Side-chain replacements in an antibody Fv modelled against a Burkholderiaceae DUF7696 family protein

The starting design was an antibody Fv that sat across a largely helical surface of its target, a DUF7696 family protein from Burkholderiaceae. All structures and binding outcomes described here were predicted by computation, and none came from an experiment.

Target sequence: MLLKNNLDTRIAEVIRSRISEERAYFDTSSPQWREQCEAADAATRTERERGVLLSHITETRGHATAERISRNAEAYRKSAIFFLETVSKRPRGGLLTFSANC

Starting design: VH: QVQLVQSGAEVKKPGASVKVSCKASGYTFTNFAINWVRQAPGQGLEWMGWITPNNGKTNYAQKVQGRVTMTADTSTSTAYMDLRSLRSDDTAVYYCARMNISFIGRGYYGMDVWGQGTTVTVSS VL: DIVMTQTPLSLSVTPGQPASISCKSSQSLLQSNGIFYLYWYLQKPGQPPQLLIYELPNRASGVPDRFSGSGSGTDFTLKISRVEAEDVGIYYCMQHVDPRSTFGQGTKVEIK

In silico complex, binder last:
Amino acid sequence: MLLKNNLDTRIAEVIRSRISEERAYFDTSSPQWREQCEAADAATRTERERGVLLSHITETRGHATAERISRNAEAYRKSAIFFLETVSKRPRGGLLTFSANC
Amino acid sequence: QVQLVQSGAEVKKPGASVKVSCKASGYTFTNFAINWVRQAPGQGLEWMGWITPNNGKTNYAQKVQGRVTMTADTSTSTAYMDLRSLRSDDTAVYYCARMNISFIGRGYYGMDVWGQGTTVTVSS
Amino acid sequence: DIVMTQTPLSLSVTPGQPASISCKSSQSLLQSNGIFYLYWYLQKPGQPPQLLIYELPNRASGVPDRFSGSGSGTDFTLKISRVEAEDVGIYYCMQHVDPRSTFGQGTKVEIK
Repeated sequence: MLLKNNLDTRIAEVIRSRISEERAYFDTSSPQWREQCEAADAATRTERERGVLLSHITETRGHATAERISRNAEAYRKSAIFFLETVSKRPRGGLLTFSANC
Repeated sequence: QVQLVQSGAEVKKPGASVKVSCKASGYTFTNFAINWVRQAPGQGLEWMGWITPNNGKTNYAQKVQGRVTMTADTSTSTAYMDLRSLRSDDTAVYYCARMNISFIGRGYYGMDVWGQGTTVTVSS
Repeated sequence: DIVMTQTPLSLSVTPGQPASISCKSSQSLLQSNGIFYLYWYLQKPGQPPQLLIYELPNRASGVPDRFSGSGSGTDFTLKISRVEAEDVGIYYCMQHVDPRSTFGQGTKVEIK
């Protein structure tokens, strides 16, 4: 329980950091960037919250859009886990709050 | 499989311009940035800037700001570096290098694939 | 821009012996996410550079485990536990604090 909670917190920190760094390299006014931000947001949520979010997206924007966001959110989580496994001995920096301006 | 192939050597006079090409293959060109790095004879590596082919965004090193233009053609998967108002101290080997900026890499900002280099000689 | 200073600039090593190269940055490279965007490259004679270490301390694909990167803050080290003939070349550290990169001046490693 406690180890899992710490891991989930670390995963969310990595994802927020990754998407924040990508801003410098992508067109942040594009629909593709908005969808990428939605995937990052979904990836940082609890499983229950993510399910609610994806259901809402399905209802308002269709199943195909929700599926892309879901797959990309899973890819973000997998990438974060891989990163944490390869650099787990690094000292932790401070936490970043998720940017609303993603 | 992943490969960056650059255009051939150039000999130029001071004041001229040079445009070096870098053709990418074996990966999704728009998922990575392309850096340009040069190396004067007997000297170290000097970062010149990058371009993100997905939107054409660039960032140039201050030393070359105003003289360099980096472009990319996504239809041919080719990046270009145009250096103007050449001086003798621009004599160097010019490299392009792929830099990860997306989920598909295992990290960011490492230059994991390099072109073979293009020798540019500026002499009177 | 962040200045990267390497020492020594030249190193002559007996085969099979360890080597150590220092890289110092003009300001801390620690990011708020705990990552050091610090990289090491090897340029063998007549070749383009190749990536050895990315996002310190990770080894790039195909890089032998005799290469290791360490450090924190402003002080970083590349170690080669046993130098081999194929390790000859110039080693560069690089930083990437968004959005720019800066290389160290290089360390030439030779076999004596």

Numbering is sequential along each chain, and antibody residues are marked VH or VL. Target Y25 lay among VH W50, T52, M99, I101 and Y109 and was hydrogen-bonded by VL H96 and D98. Nearby, VH Y109 and VL N33 and Y37 hydrogen-bonded to target E21, VH Y108 bonded to target E22, and VL E55 formed a salt bridge with target R18. On a second helical stretch, VH F103 rested against target N72 and Y76, VH R106 against target F82, and VL I35 against target F83. Each mutant was built from and compared with the incumbent, the best design up to that point.

(1) VH F103E gave a predicted loss in binding. The CDR-H3 phenylalanine had lain against target N72 and Y76, whereas the mutant could not be placed reliably. A charged carboxylate was probably a poor substitute for a ring on that surface.

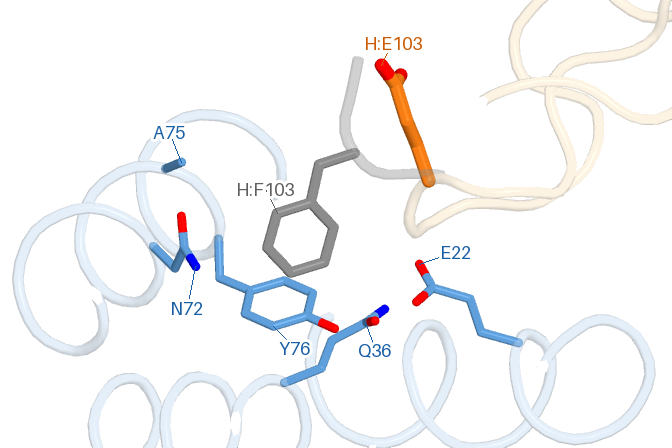
VH F103E overlaid on the earlier pose, with the old side chain in gray, the new one in orange, and target residues including N72, A75 and Y76 in blue. Only one of the repeated predictions is pictured each time, with dashes for its possible hydrogen bonds; the text follows the consensus of the predictions, so the two can differ.

(2) VH I101N + F103W + Y109F was predicted to impair binding. The replacements made the residue against target Y25 and F26 polar, enlarged the ring beside target Y76, and removed the hydroxyl that had bonded to target E21. Any of these could have been costly, but no dependable pose emerged to distinguish them.

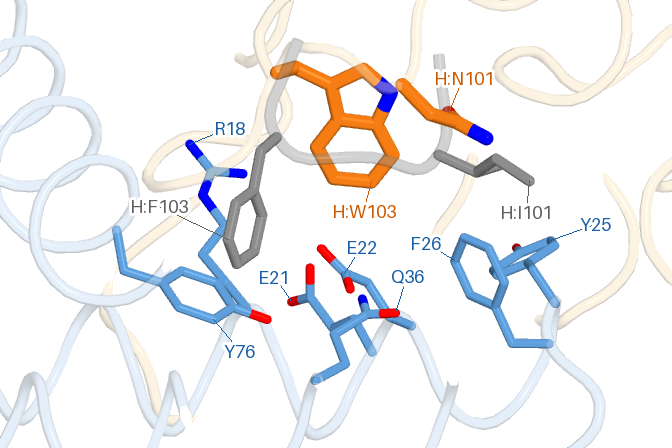
VH I101N and F103W overlaid on the earlier pose, near target Y25, F26 and Y76.

(3) VH T52L + VL N58S + VL H96M was predicted to be damaging, so the starting design remained the incumbent. VH T52 and VL H96 had both hydrogen-bonded to target Y25, while VL N58 had only grazed target T86 and V87. The mutant's placement was uncertain, although putting nonpolar side chains in place of hydrogen-bonding ones was a plausible cause.

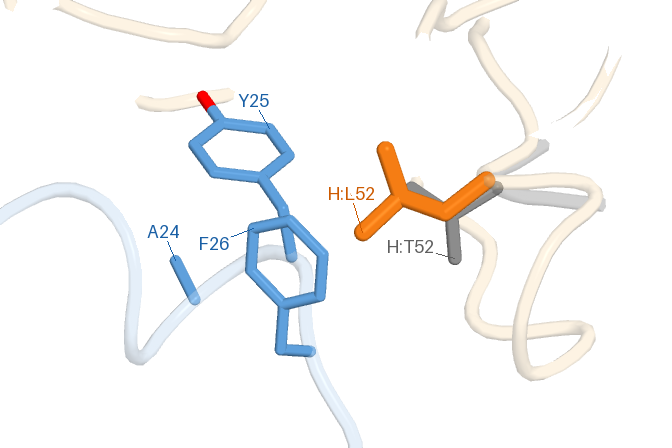
VH T52L overlaid on the earlier pose, beside target A24, Y25 and F26.

(4) VL G34M produced a predicted gain and became the incumbent. The CDR-L1 glycine had scarcely reached target P91 and G93, whereas methionine lay against G94 and L95 in the same target loop. VH K57 also gained a hydrogen bond to the backbone of target R23. The longer side chain may have helped by adding nonpolar contact in this pose.

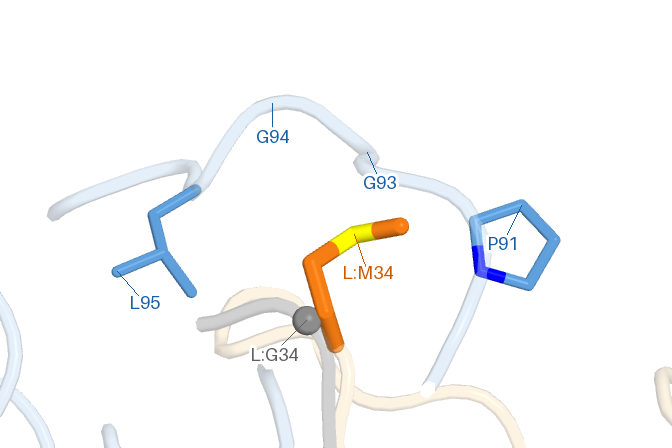
VL G34M beside target P91, G93, G94 and L95.

(5) VL P99F was predicted to be tolerated, with binding about unchanged, and was not kept. Phenylalanine in CDR-L3 settled against target A24 and Y25, which proline had only brushed. Elsewhere, VH N54 gained a hydrogen bond to the backbone of target Y25, while VH K57 lost its bond to target R23. The closer packing thus brought no net benefit.

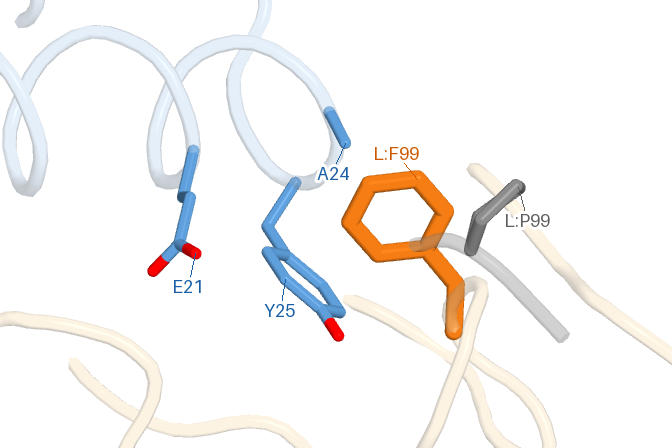
VL P99F beside target E21, A24 and Y25.

(6) VH T52N + VL Q31R was predicted to improve binding, and both replacements were carried forward. In the incumbent, VH T52 had merely rested against target Y25; asparagine hydrogen-bonded to that residue's backbone. Neither glutamine nor arginine at VL 31 held a steady contact. VL S32 and N58 gained bonds to target S17 and T86, respectively, while VL N33 exchanged its bonds to target S17 and E21 for contact with target L95. The asparagine offered the more direct explanation, but neither replacement was tested alone.

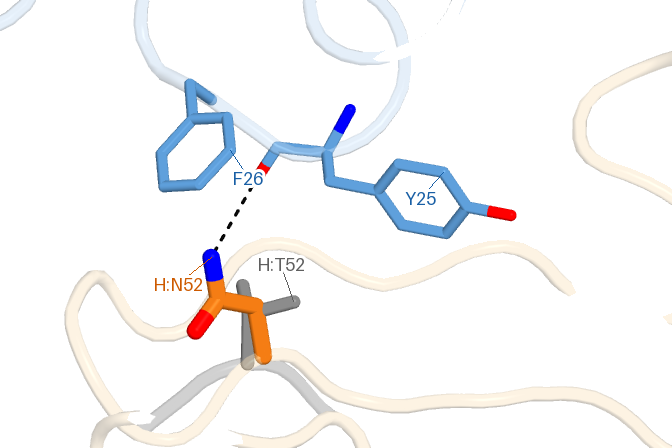
VH T52N beside target Y25 and F26.

(7) VL P99F, tried on the new incumbent, gave a predicted loss. Proline had contacted target A24, and phenylalanine reached target Y25 as well. VL N33 regained its bond to target E21 but left target L95, and VL S32 lost its bond to target S17. The rearranged CDR-L1 contacts may have cost more than the ring contributed.

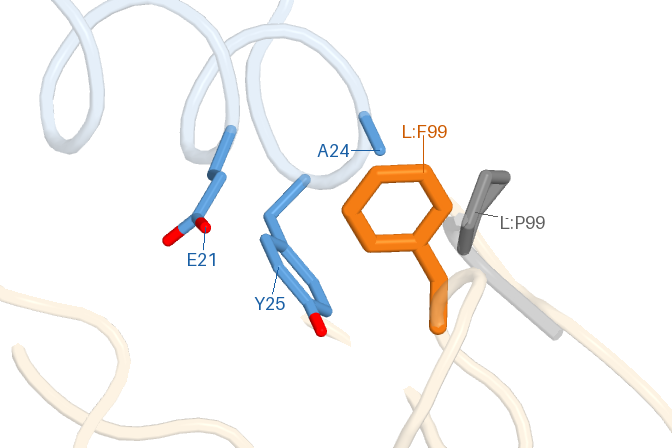
VL P99F with target E21, A24 and Y25.

(8) VH I104H + VL M34G + VL P99F yielded a large predicted gain and became the incumbent. VH I104 had lain against target N72, A75 and Y76, whereas histidine made no lasting contact. VL M34 had by then been touching target V87 and making a backbone hydrogen bond with target R90, which the restored glycine only skimmed. VL F99, however, covered target E21, A24 and Y25, where proline had met only the alanine. VL R31 now formed a salt bridge with target E21, and VH Y109 and S102 gained hydrogen bonds to target E21 and E22, respectively. The contacts of VL S32 with target S17 and VL N33 with target L95 were lost. Better pairing with the two glutamates probably outweighed the losses. Since VL P99F alone had not helped, any benefit from it appeared to depend on the accompanying replacements.

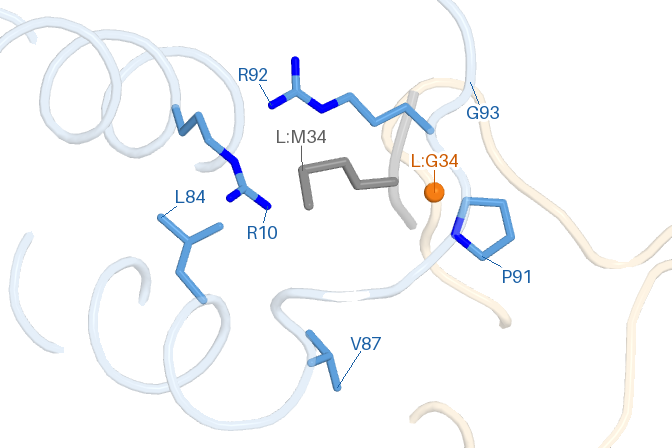
VL M34G with surrounding target residues, including V87, P91, R92 and G93.

(9) VH K57Y + VH S102H + VL R31Q was predicted to impair binding severely. VH K57 had hydrogen-bonded to the target backbone at A24 and F26, whereas tyrosine simply leaned on target F26 and D27. Histidine at VH 102 touched target F26 in place of serine's bonds to target E22 and Q36, and glutamine at VL 31 gave up the salt bridge to target E21. VH F103 also moved from target N72 and A75 toward V14, I15 and R18. Packing apparently could not make up for the combined loss of polar contacts.

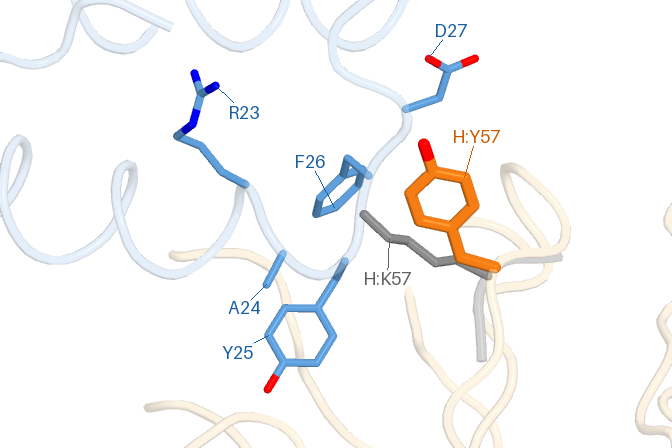
VH K57Y beside the target segment from R23 to D27.

(10) VH Y108D caused a large predicted loss. Tyrosine had lain across target R18 and E22 and hydrogen-bonded to the latter, while aspartate held no steady contact. The bond from VH S102 to target E22 also disappeared. This single replacement suggested that a short, acidic side chain could not supply the ring's packing and may have been repelled by the glutamate.

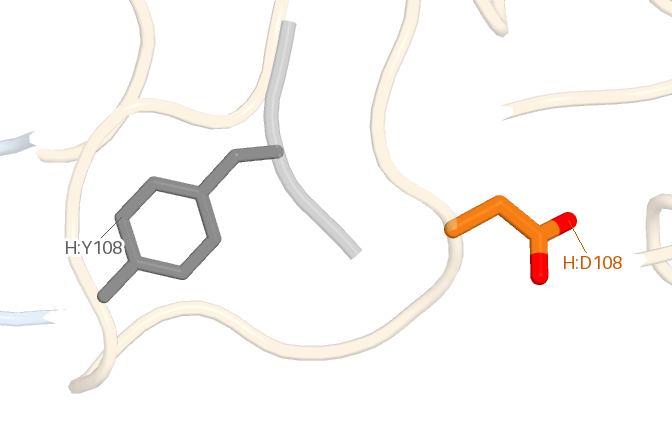
VH Y108D, with the old binder overlaid on the new pose and no target residue near enough to be drawn.

(11) VH Y108V + VH Y109V + VL L56D was predicted to be highly damaging. Valine at VH 108 touched target Y25 instead of R18 and E22. Valine at VH 109 kept neither the bond to target E21 nor the contact with target Y25, and the backbone hydrogen bond between VL 56 and target R90 was lost. The pose shifted, taking VH F103 off target N72, A75 and Y76. The valines probably lacked the reach and hydroxyl groups to hold CDR-H3 in place, although the aspartate may have contributed.

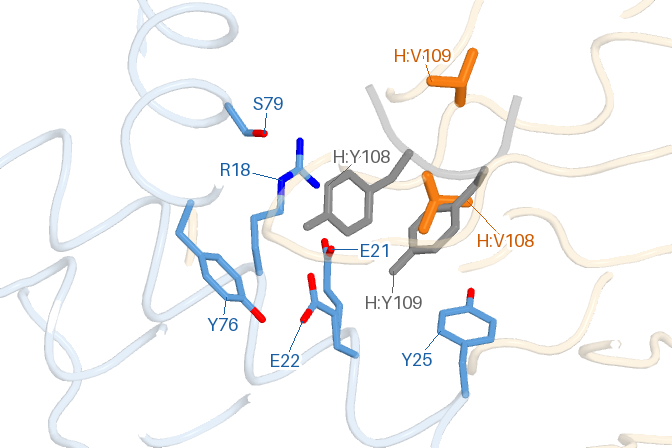
VH Y108V and Y109V with target residues including R18, E21, E22 and Y25.

(12) A large predicted loss followed VH N52D + VH S102G + VL L56F. The original residues had made hydrogen bonds with the target at Y25, at E22 and Q36, and at R90, respectively. Aspartate lacks asparagine's side-chain donor and glycine lacks serine's hydroxyl, but without a trustworthy model of the complex the cause remained unresolved.

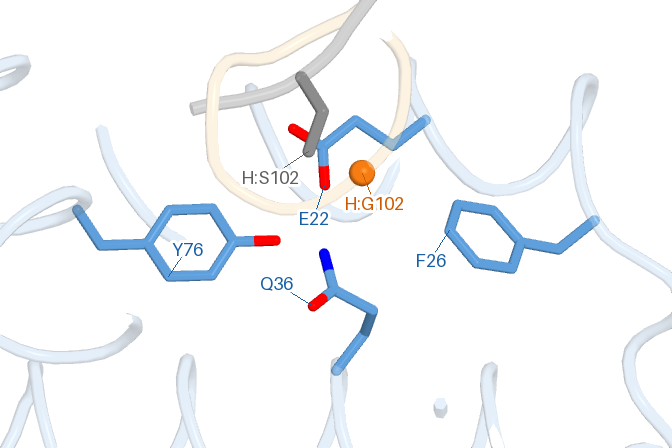
VH S102G with target E22, F26, Q36 and Y76.

(13) VH S102I + G105P was predicted to impair binding greatly. Isoleucine removed the hydroxyl that had served target E22 and Q36, and proline replaced a glycine lying at the edge of contact with target S79. No convincing binding arrangement was found. Lost hydrogen bonds, a more constrained CDR-H3 backbone, or both could have been responsible.

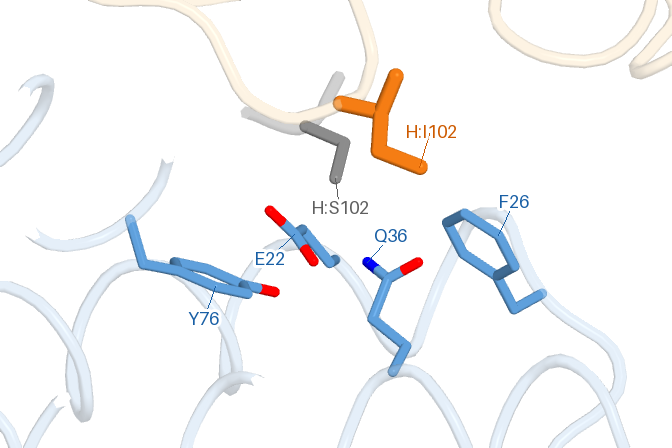
VH S102I with target E22, F26, Q36 and Y76.

(14) For VH N52Y + S102I, the predicted loss was large. Tyrosine lay against target Y25 and F26 without asparagine's bond to the backbone. Isoleucine touched target F26 and Q36 but could not reproduce serine's hydrogen bonds, and VH F103 left target N72 and A75. As in mutant 9, bulkier side chains seemed to be poor substitutes for well-placed polar ones.

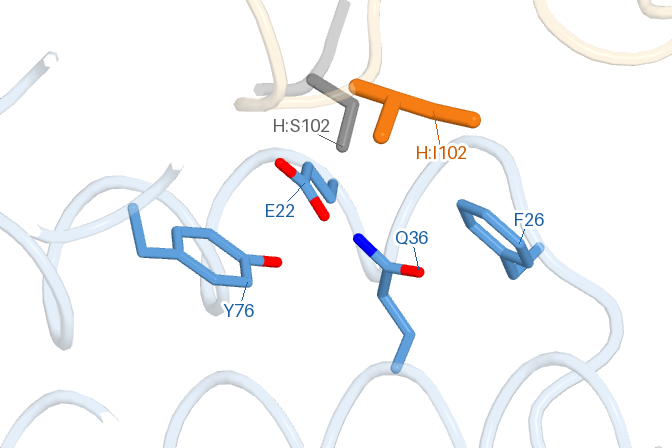
VH S102I shown among target E22, F26, Q36 and Y76.

(15) VH G105N + VL Y37D was predicted to be strongly damaging. Asparagine at VH 105, like glycine, hardly met target S79. VL Y37 had hydrogen-bonded to target R18 and E21, whereas aspartate made no stable contact. VL R31 also came close to the like-charged target R18, and VH S102 lost its bond to target E22. Disruption of this polar network by the aspartate was the likelier cause, though an effect of the asparagine on loop shape could not be excluded.

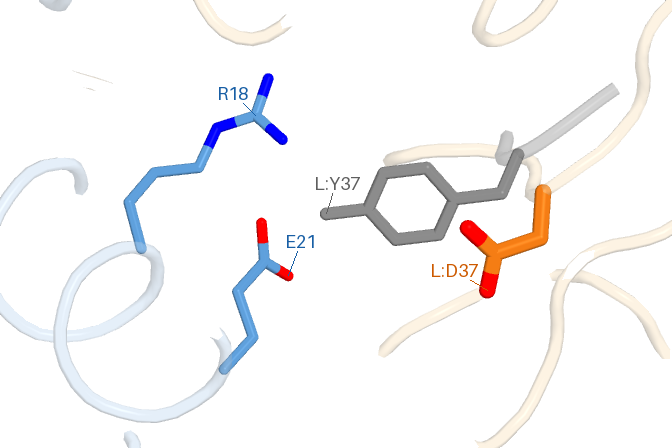
VL Y37D with target R18 and E21.

Mutant 8 was the best design overall, with a confidently modelled interface and a large predicted gain over the start. It carried VH T52N + VH I104H + VL Q31R + VL P99F, with VL 34 returned to glycine.

Final design: VH: QVQLVQSGAEVKKPGASVKVSCKASGYTFTNFAINWVRQAPGQGLEWMGWINPNNGKTNYAQKVQGRVTMTADTSTSTAYMDLRSLRSDDTAVYYCARMNISFHGRGYYGMDVWGQGTTVTVSS VL: DIVMTQTPLSLSVTPGQPASISCKSSQSLLRSNGIFYLYWYLQKPGQPPQLLIYELPNRASGVPDRFSGSGSGTDFTLKISRVEAEDVGIYYCMQHVDFRSTFGQGTKVEIK

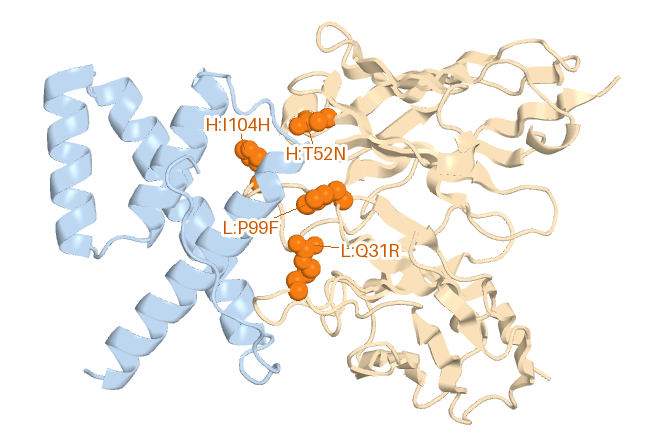
The final complex, with the target in pale blue, the Fv in pale orange, and side chains that differ from the start as orange spheres.

The predictions favored a binder that met target R18, E21 and E22 with tyrosines, hydrogen-bond donors and complementary charges. VH Y108 had the most direct support, and it was joined by VH Y109, VL Y37, a small hydroxyl at VH S102, and salt bridges from VL R31 and E55. Around target A24, Y25 and F26, the favored design combined packing from VH W50, VH I101 and VL F99 with bonds to the target backbone from VH N52, N55 and K57, and a bond from VL H96 to target Y25. An aromatic VH F103 covered target N72, A75 and Y76.

The predictions disfavored acidic side chains in place of interface aromatics, and combinations that shortened the tyrosines or traded hydrogen bonds for bulk. Every mutant that replaced VH S102 fared far worse, although each carried other replacements too. Added contact alone was an unreliable guide: VL P99F was neutral, damaging or part of a large predicted gain, depending on the rest of the design.